How can a nanobody grip a surface that mixes oily and charged groups? The target, a ribosome silencing factor from Parolsenella, presents aromatic and aliphatic side chains on its strands and helices, with acidic residues close by.

Target sequence: MTQPMDVAREAALAADAKKATDIVALDVRGLSDVADAIVVCTAANSRLASSVVDEVEDRLRSRFGLSALSVTGENDGPWVLADFGDVLVHVFSPEGRDYYRIERLWGDAPAIDVAFED

Starting nanobody: QVQLQESGGGLVQAGGSLRLSCAASEHSYDFESLGWFRQAPGKEREFVAAIMWKLKIRYYADSVKGRFTISRDNAKRTQYLQMSSLKPEDTAVYYCAAADRPVTSKAPDEWDYWGQGTQVTVSS

Predicted structure:
């Protein structure tokens, strides 16, 4: 059985590998009625946003056999969602991240510990 | 001209439940952000709940978390506010709101379209 927290960790690692910044993974069980975990990150431009989404999809498929149910938003727009069911991956432009600040909607959520590599 | 219309308000006893509905006058409209606000007599209009249904975001005022659920029926293009464990302090006129863009603000001035309101009265 695939654990949502492990999926979220892998998604965060995939985003980091593709140079996303300000990566936050949140355990939203008990706080959200639509997901168990969310990953929020920033991609400096549209090419990086595409690279992040592609890498997340590739790793989650490879490690967990998990495919996105949908990808919403345009990579050159301020906010992209890759929806993996129990795990949602939000990718923002820098301007979108600062404007929407969606992680504040779950301000009480525990952070998921992710061992990022340099 | 887009008009939002609420329905389902009424009188209910404390501890009871009620479901509010909101529909647009034109079925072709597909607002990204949908929300509910309420206003009690002598008070400012306050945020209750919102959904960005494509972006899978739902968020609530602290006073209603765990008791109220916002949802959308995509086929009917109708949003709902399911209210449970109602309290006398939930008594207010409830307003449906919408915007063509993602809205994460609880401020009423960030919302573009409004309904006329439906009264909810919770008796003790």
């Amino acid at each position: 059985m695939t654990q949502p927290m492990d999926v979220a960790r892998e998604a965060a690692l995939a985003a980091d590998a593709k140079k996303a910044t300000d990566i936050v993974a949140l355990d939203v069980r008990g706080l959200s009625d639509v997901a168990d975990a969310i990953v929020v990150c920033t991609a400096a431009n549209s090419r990086l946003a595409s690279s992040v989404v592609d890498e997340v999809e590739d790793r989650l498929r490879s490690r967990f056999g998990l495919s996105a149910l949908s990808v919403t938003g345009e990579n050159d727009g301020p906010w992209v969602l890759a929806d993996f069911g129990d795990v949602l991956v939000h990718v923002f432009s820098p301007e979108g991240r600062d404007y929407y600040r969606i992680e504040r909607l779950w301000g009480d959520a525990p952070a998921i510990d992710v061992a990022f590599e340099d | 001209q887009v008009q939002l219309q609420e329905s389902g308000g009424g009188l209910v006893q404390a501890g009871g439940s009620l479901r509010l509905s909101c529909a647009a006058s034109e079925h072709s409209y597909d607002f990204e952000s949908l929300g509910w606000f309420r206003q009690a007599p002598g008070k400012e209009r306050e945020f209750v709940a919102a959904i960005m249904w494509k972006l899978k975001i739902r968020y609530y005022a602290d006073s209603v978390k765990g008791r109220f659920t916002i949802s959308r029926d995509n086929a009917k293009r109708t949003q709902y506010l399911q209210m449970s464990s109602l309290k006398p302090e939930d008594t207010a006129v409830y307003y449906c709101a919408a915007a063509d863009r993602p809205v994460t603000s609880k401020a009423p001035d960030e919302w573009d379209y409004w309904g006329q309101g439906t009264q909810v009265t919770v008796s003790s």

All structures and effects on binding described here come from computer prediction, not from laboratory experiments. Residues are numbered sequentially along each chain, without an antibody numbering scheme. Each variant is made from the template, the best design so far, and compared with it. Edited positions always belong to the binder.

## Variant 1

Problem: In CDR2, M52 rests on target W79, and Y59 on target L105. What follows from M to R at position 52 and Y to F at position 59?

Solution: The model rates this variant far less likely to bind and finds no reliable placement for it. A charge beside the oily W79 ring may be costly, though the lost tyrosine hydroxyl could also matter.

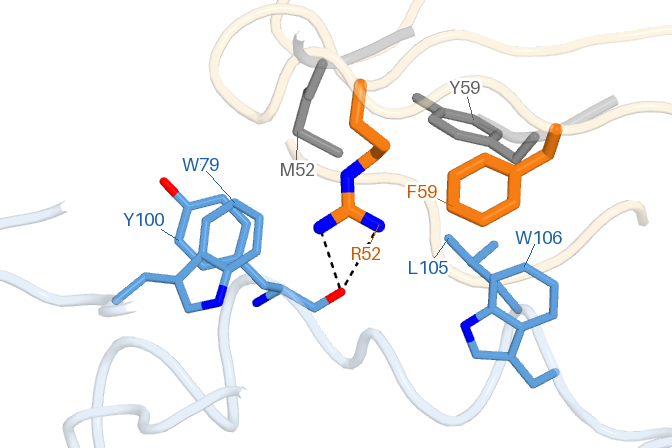
M to R at 52 and Y to F at 59 near target W79 and L105, with old side chains gray, new ones orange and target residues blue. In every panel, a dashed line is a polar contact in that particular model; only those that persist from model to model count as bonds in the text.

## Variant 2

Problem: Binder R58 forms a salt bridge with target D33 and touches V34, while binder Y59 meets target L105. How do R to V at position 58 and Y to T at position 59 fare?

Solution: Binding becomes far less likely, by the model, with no dependable arrangement. Valine cannot pair with an aspartate, and threonine offers less surface than tyrosine; either could be responsible.

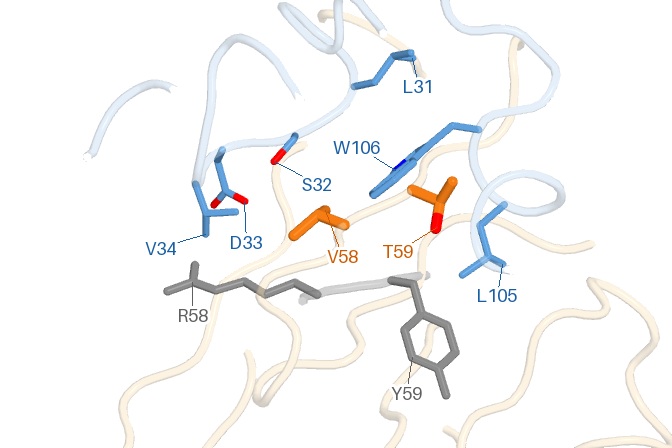
R to V at 58 and Y to T at 59, with target D33, V34 and L105.

## Variant 3

Problem: Binder L55 lies against target W79. What does L to F at position 55 do?

Solution: This single edit makes the nanobody far more likely to bind, by the model. F55 keeps the W79 contact and also reaches target T72, probably because its broad ring covers more of the strand surface. The template now carries F55.

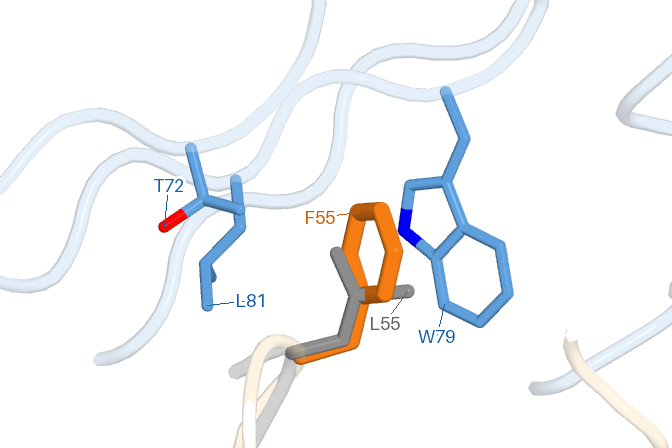
L to F at 55, with target T72, W79 and L81.

## Variant 4

Problem: Binder K54 grazes target T72 and L81, and F55 covers T72 and W79. In CDR3, P102 meets target W79 and Y100. What comes of K to H at position 54, F to M at position 55 and P to W at position 102?

Solution: The variant is far less likely to bind, by the model, and cannot be placed with confidence. Tryptophan may be too bulky at 102, but no edit is isolated.

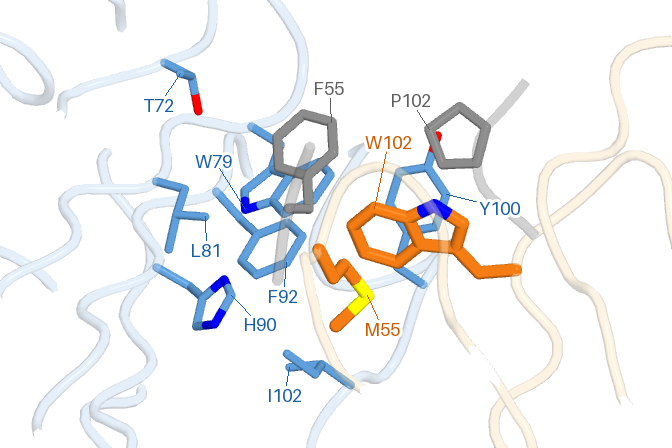
F to M at 55 and P to W at 102, with target T72, W79 and Y100.

## Variant 5

Problem: Binder F55 touches target T72 and W79, and Y59 touches L105. Binder T104 also meets L105 and hydrogen-bonds to the target's Y100 backbone. What about F to V at position 55, Y to I at position 59 and T to S at position 104?

Solution: Predicted binding is far less likely, and no convincing complex emerges. All three side chains shrink, so lost nonpolar surface is a plausible cause.

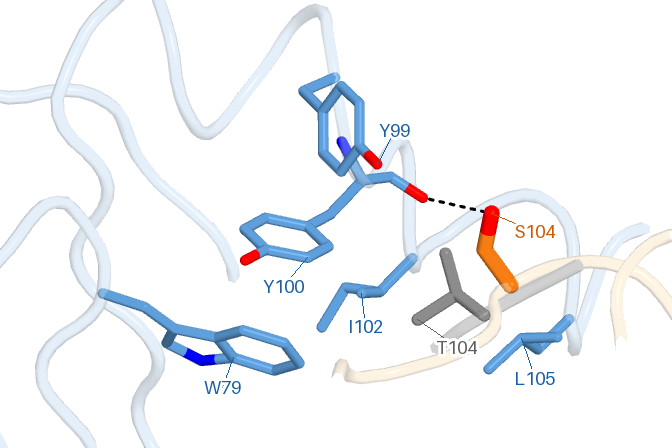
T to S at 104, with target W79, Y100 and L105.

## Variant 6

Problem: Binder F55 sits on target T72 and W79, T104 engages target Y100 and L105, and K106 has no lasting contact. What results from F to L at position 55, T to A at position 104 and K to Y at position 106?

Solution: By the model, this variant is far less likely to bind, and its position is uncertain. Losing both the ring at 55 and the hydroxyl at 104 probably matters most.

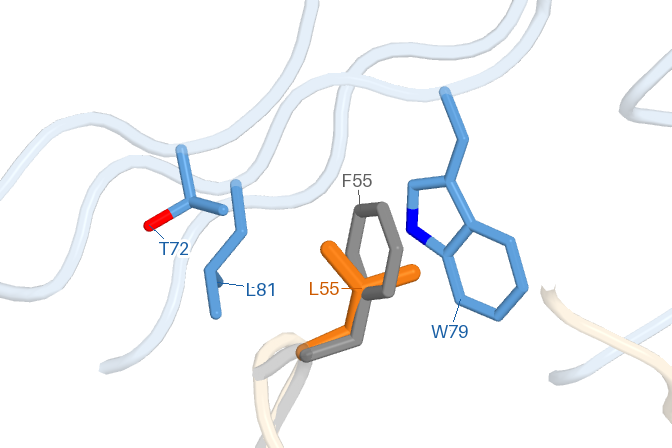
F to L at 55, with target T72, W79 and L81.

## Variant 7

Problem: Binder F55 contacts target T72 and W79, whereas E110 only brushes target Y99. What is the effect of F to M at position 55 and E to M at position 110?

Solution: The modelled likelihood of binding is about the same, and the template stays. M55 reaches both T72 and W79, while M110 remains marginal. A long, flexible side chain can apparently replace the ring, which shifts suspicion in variant 4 toward its other edits.

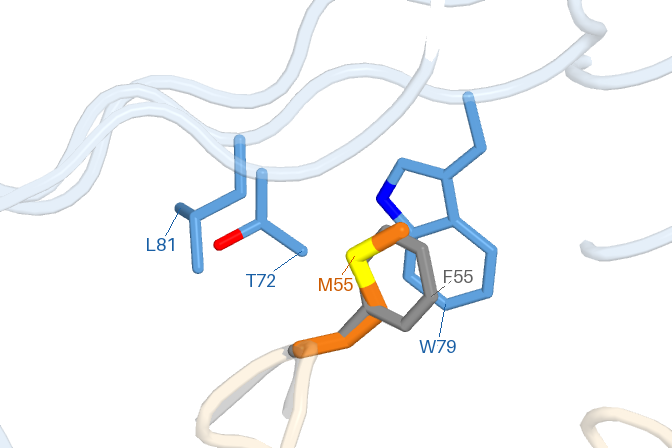
F to M at 55, with target T72, W79 and L81.

## Variant 8

Problem: Binder F55 meets target T72 and W79, P102 meets W79 and Y100, and T104 meets Y100 and L105. How do F to L at position 55, P to V at position 102 and T to P at position 104 perform?

Solution: Together they leave the nanobody far less likely to bind, by the model. It shifts on the target: L55 keeps only W79, V102 and P104 touch only Y100, and binder M52 and I57 both leave W79. The cluster around that tryptophan seems to unravel.

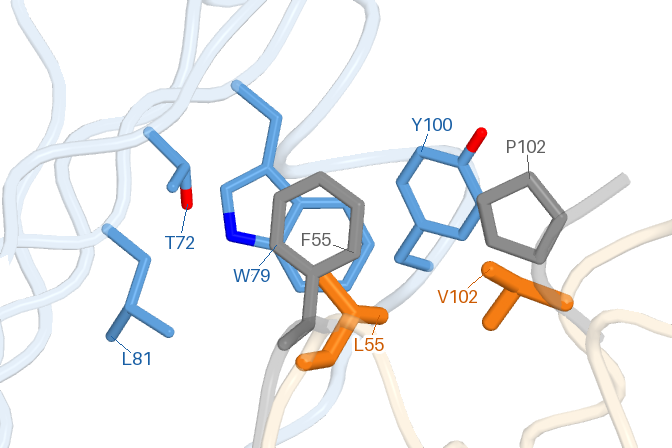
F to L at 55 and P to V at 102, with target T72, W79 and Y100.

## Variant 9

Problem: Binder I57 touches target W79, H90, I102, L105 and W106. Binder F55 covers target T72 and W79, and E110 skims Y99. What happens with F to L at position 55, I to V at position 57 and E to Y at position 110?

Solution: The model finds binding less likely. L55 loses T72, V57 retains only W79 and W106, and Y110 stays peripheral. Binder T104 gains W79, but that apparently cannot offset two smaller side chains.

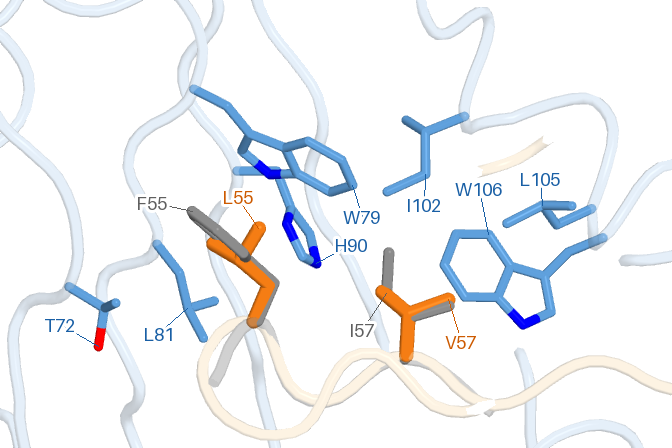
F to L at 55 and I to V at 57, with target T72, W79, H90 and W106.

## Variant 10

Problem: Binder K56 lies on target L81 and forms a salt bridge with D83. Binder R58 engages target D33 and V34, and Y59 touches L105. What do K to R at position 56, R to S at position 58 and Y to A at position 59 bring?

Solution: This variant is less likely to bind, by the model. R56 keeps the earlier contacts, adds target L88 and hydrogen-bonds to the V34 and G85 backbones. S58 bonds to the target's D33 backbone and W106, and A59 still touches L105. The lost D33 salt bridge and tyrosine ring may outweigh these additions.

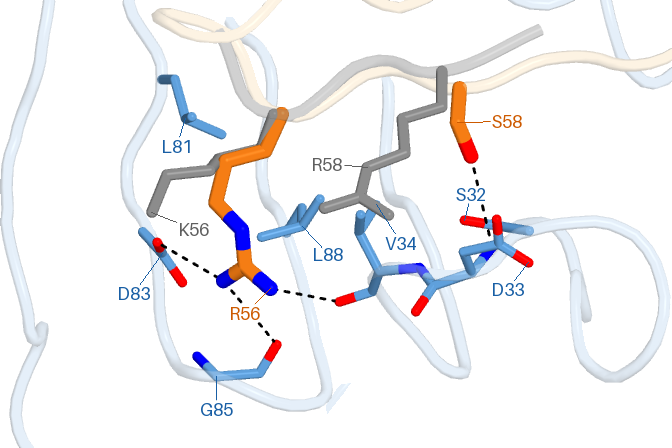
K to R at 56 and R to S at 58, with target D33, V34, L81 and D83.

## Variant 11

Problem: Binder M52 leans on target W79. What does M to K at position 52 do alone?

Solution: It makes binding far less likely, by the model, with no trustworthy placement. Together with variant 1, this suggests that a positive charge is poorly tolerated at this spot beside W79.

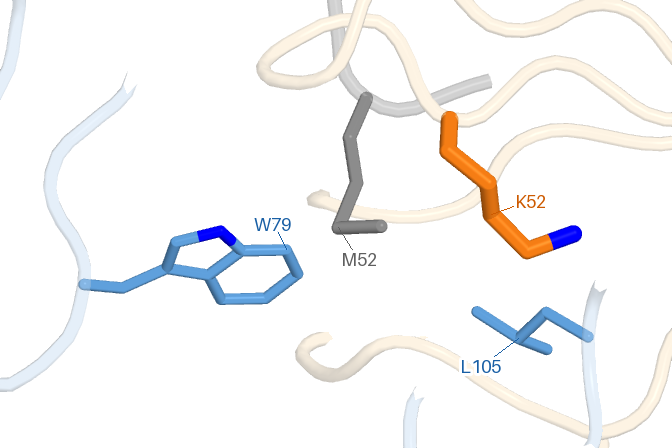
M to K at 52, with target W79 and L105.

## Variant 12

Problem: Binder P102 contacts target W79 and Y100, while T104 bonds to the Y100 backbone and touches L105. How do P to Y at position 102 and T to I at position 104 compare?

Solution: The pair is more likely to bind, by the model, and both edits enter the template. Y102 rests on target Y100, and I104 on target Y100, I102 and L105. Binder F55 gains target V80, while I57 gives up target I102 and W106. Broader nonpolar contact plausibly repays the lost hydrogen bond, though the credit cannot be divided.

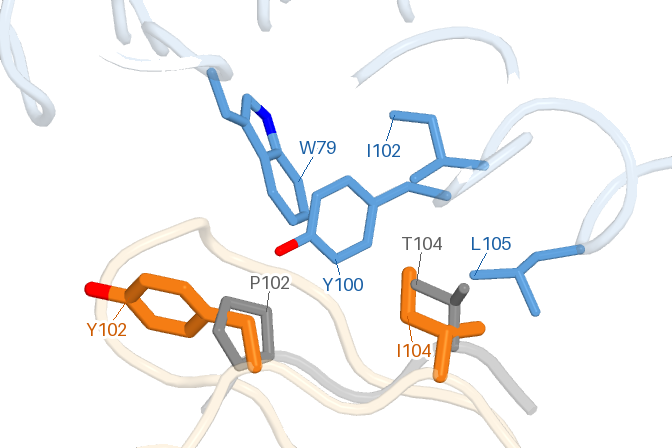
P to Y at 102 and T to I at 104, with target Y100, I102 and L105.

## Variant 13

Problem: Binder F55 now spans target T72, G73, W79, V80 and L81, and R58 holds D33 and V34. What follows from F to L at position 55 and R to S at position 58?

Solution: The model judges the variant far less likely to bind. L55 keeps only T72 and W79, and S58 has no stable partner. Although binder I57 picks up target H90 and W106, weakening two anchors probably costs more.

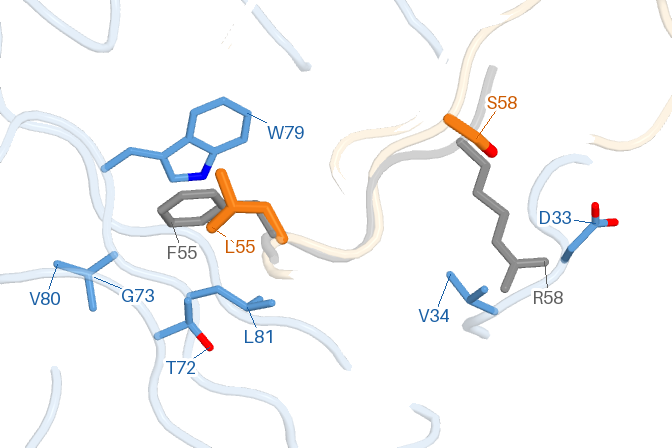
F to L at 55 and R to S at 58, with target D33, T72 and W79.

## Variant 14

Problem: Binder M52 touches target W79, while binder W53 and K106 make no consistent contact. What comes of M to I at position 52, W to E at position 53 and K to Y at position 106?

Solution: Binding is more likely, by the model, and the template takes all three edits. I52 stays on W79, E53 has no lasting contact and Y106 grazes target L105. Binder Y102 gains W79, but K56 loses its salt bridge to target D83. These contacts do not clearly explain the gain.

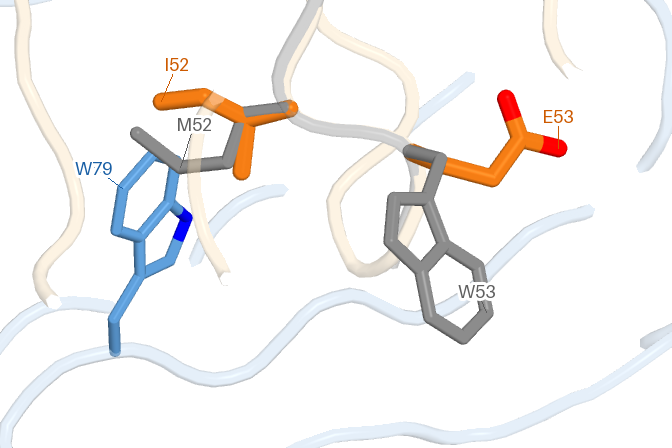
M to I at 52 and W to E at 53, with target W79.

## Variant 15

Problem: Binder I57 touches target W79, and Y102 touches W79 and Y100. Binder I104 meets target I102 and L105, and its backbone bonds to target R104. What about I to R at position 57, Y to R at position 102 and I to F at position 104?

Solution: The nanobody is far less likely to bind, by the model, which settles on no firm arrangement. Two new charges beside W79 are plausible causes, as is crowding by F104.

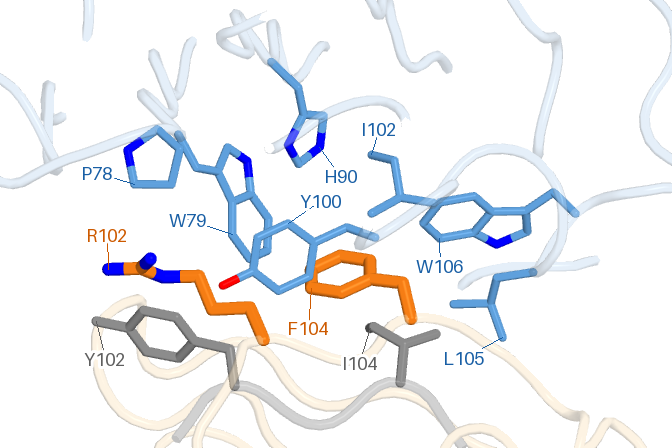
Y to R at 102 and I to F at 104, with target W79, Y100, I102 and L105.

## Variant 16

Problem: Binder Y106 just reaches target L105. What is the effect of Y to Q at position 106?

Solution: The variant is about as likely to bind, by the model, so the template stands. Q106 makes no persistent contact, suggesting that the ring contributes little.

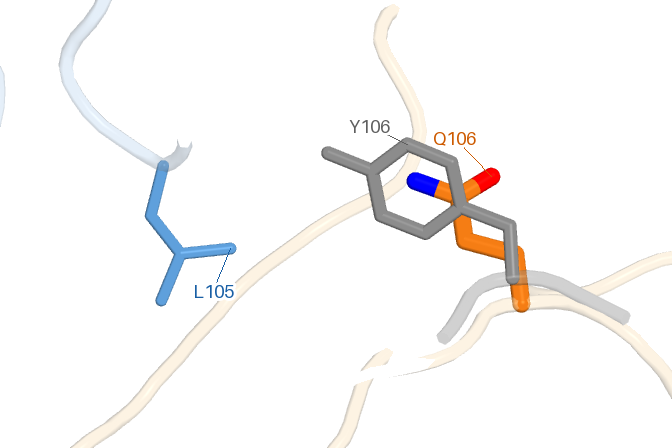
Y to Q at 106, with target L105.

## Variant 17

Problem: Binder I52 touches target W79, R58 engages D33 and V34, and Y102 meets W79 and Y100. How do I to L at position 52, R to N at position 58 and Y to F at position 102 fare?

Solution: The predicted chance of binding hardly changes, and the template is retained. L52 keeps W79, N58 hydrogen-bonds to D33, and F102 keeps Y100 while binder I104 gains W79. A neutral polar partner for D33 apparently can suffice.

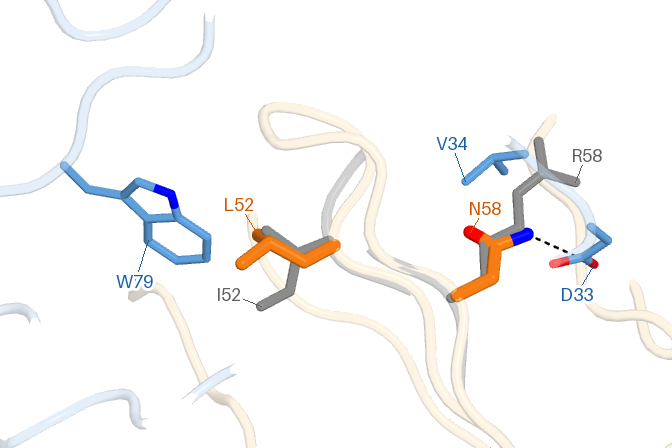
I to L at 52 and R to N at 58, with target D33, V34 and W79.

## Variant 18

Problem: Binder Y106 lightly touches target L105. What does Y to A at position 106 do?

Solution: By the model, binding is about equally likely, and the template is unchanged. A106 has no regular contact. Since glutamine and alanine both serve, the gain in variant 14 probably does not depend on this tyrosine.

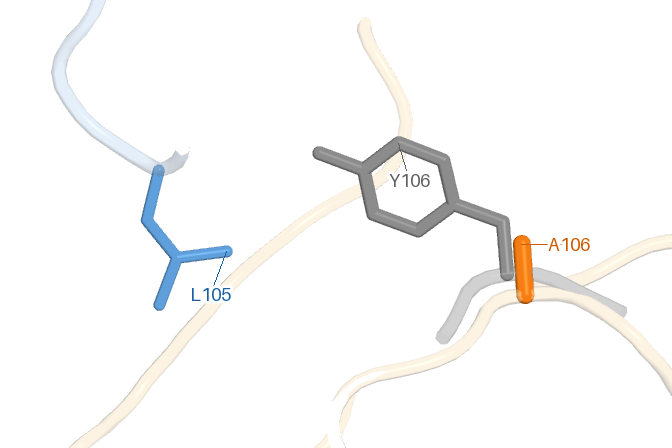
Y to A at 106, with target L105.

## What this target wants

The best design is variant 14, which carries I52, E53, F55, Y102, I104 and Y106. Its predicted interface is confident, and the model rates it far more likely to bind than the starting nanobody.

Final sequence: QVQLQESGGGLVQAGGSLRLSCAASEHSYDFESLGWFRQAPGKEREFVAAIIEKFKIRYYADSVKGRFTISRDNAKRTQYLQMSSLKPEDTAVYYCAAADRYVISYAPDEWDYWGQGTQVTVSS

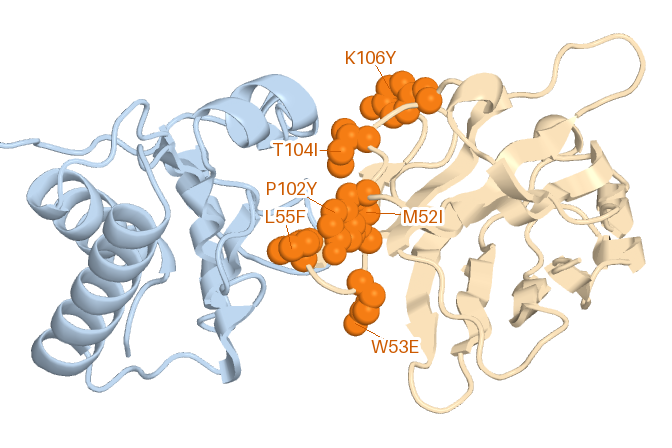
The final complex, with the target pale blue, the binder pale orange and side chains that differ from the start as orange spheres.

The predictions favor a nonpolar cluster around target W79, built from binder positions 52, 55, 57 and 102. Position 52 accepts methionine, isoleucine or leucine. Position 55 wants enough reach to cover target T72 as well, which phenylalanine supplies and methionine may match. Isoleucine suits 57. Tyrosine or phenylalanine at 102, paired with isoleucine at 104, covers target Y100, I102 and L105.

At the polar edge, the model favors arginine, or possibly asparagine, at binder 58 facing target D33, to which framework Y60 also hydrogen-bonds. Binder K56 lies on target L81 and L88, and its salt bridge appears dispensable. Binder Y59, on target L105, is worth keeping, although it is never edited alone. Binder positions 106 and 110 seem permissive.

The predictions argue against positive charge at binder 52, and less certainly at 57 and 102. They also disfavor leucine or valine at 55 and, on the evidence of combined edits only, serine or valine at 58 and small side chains at 104.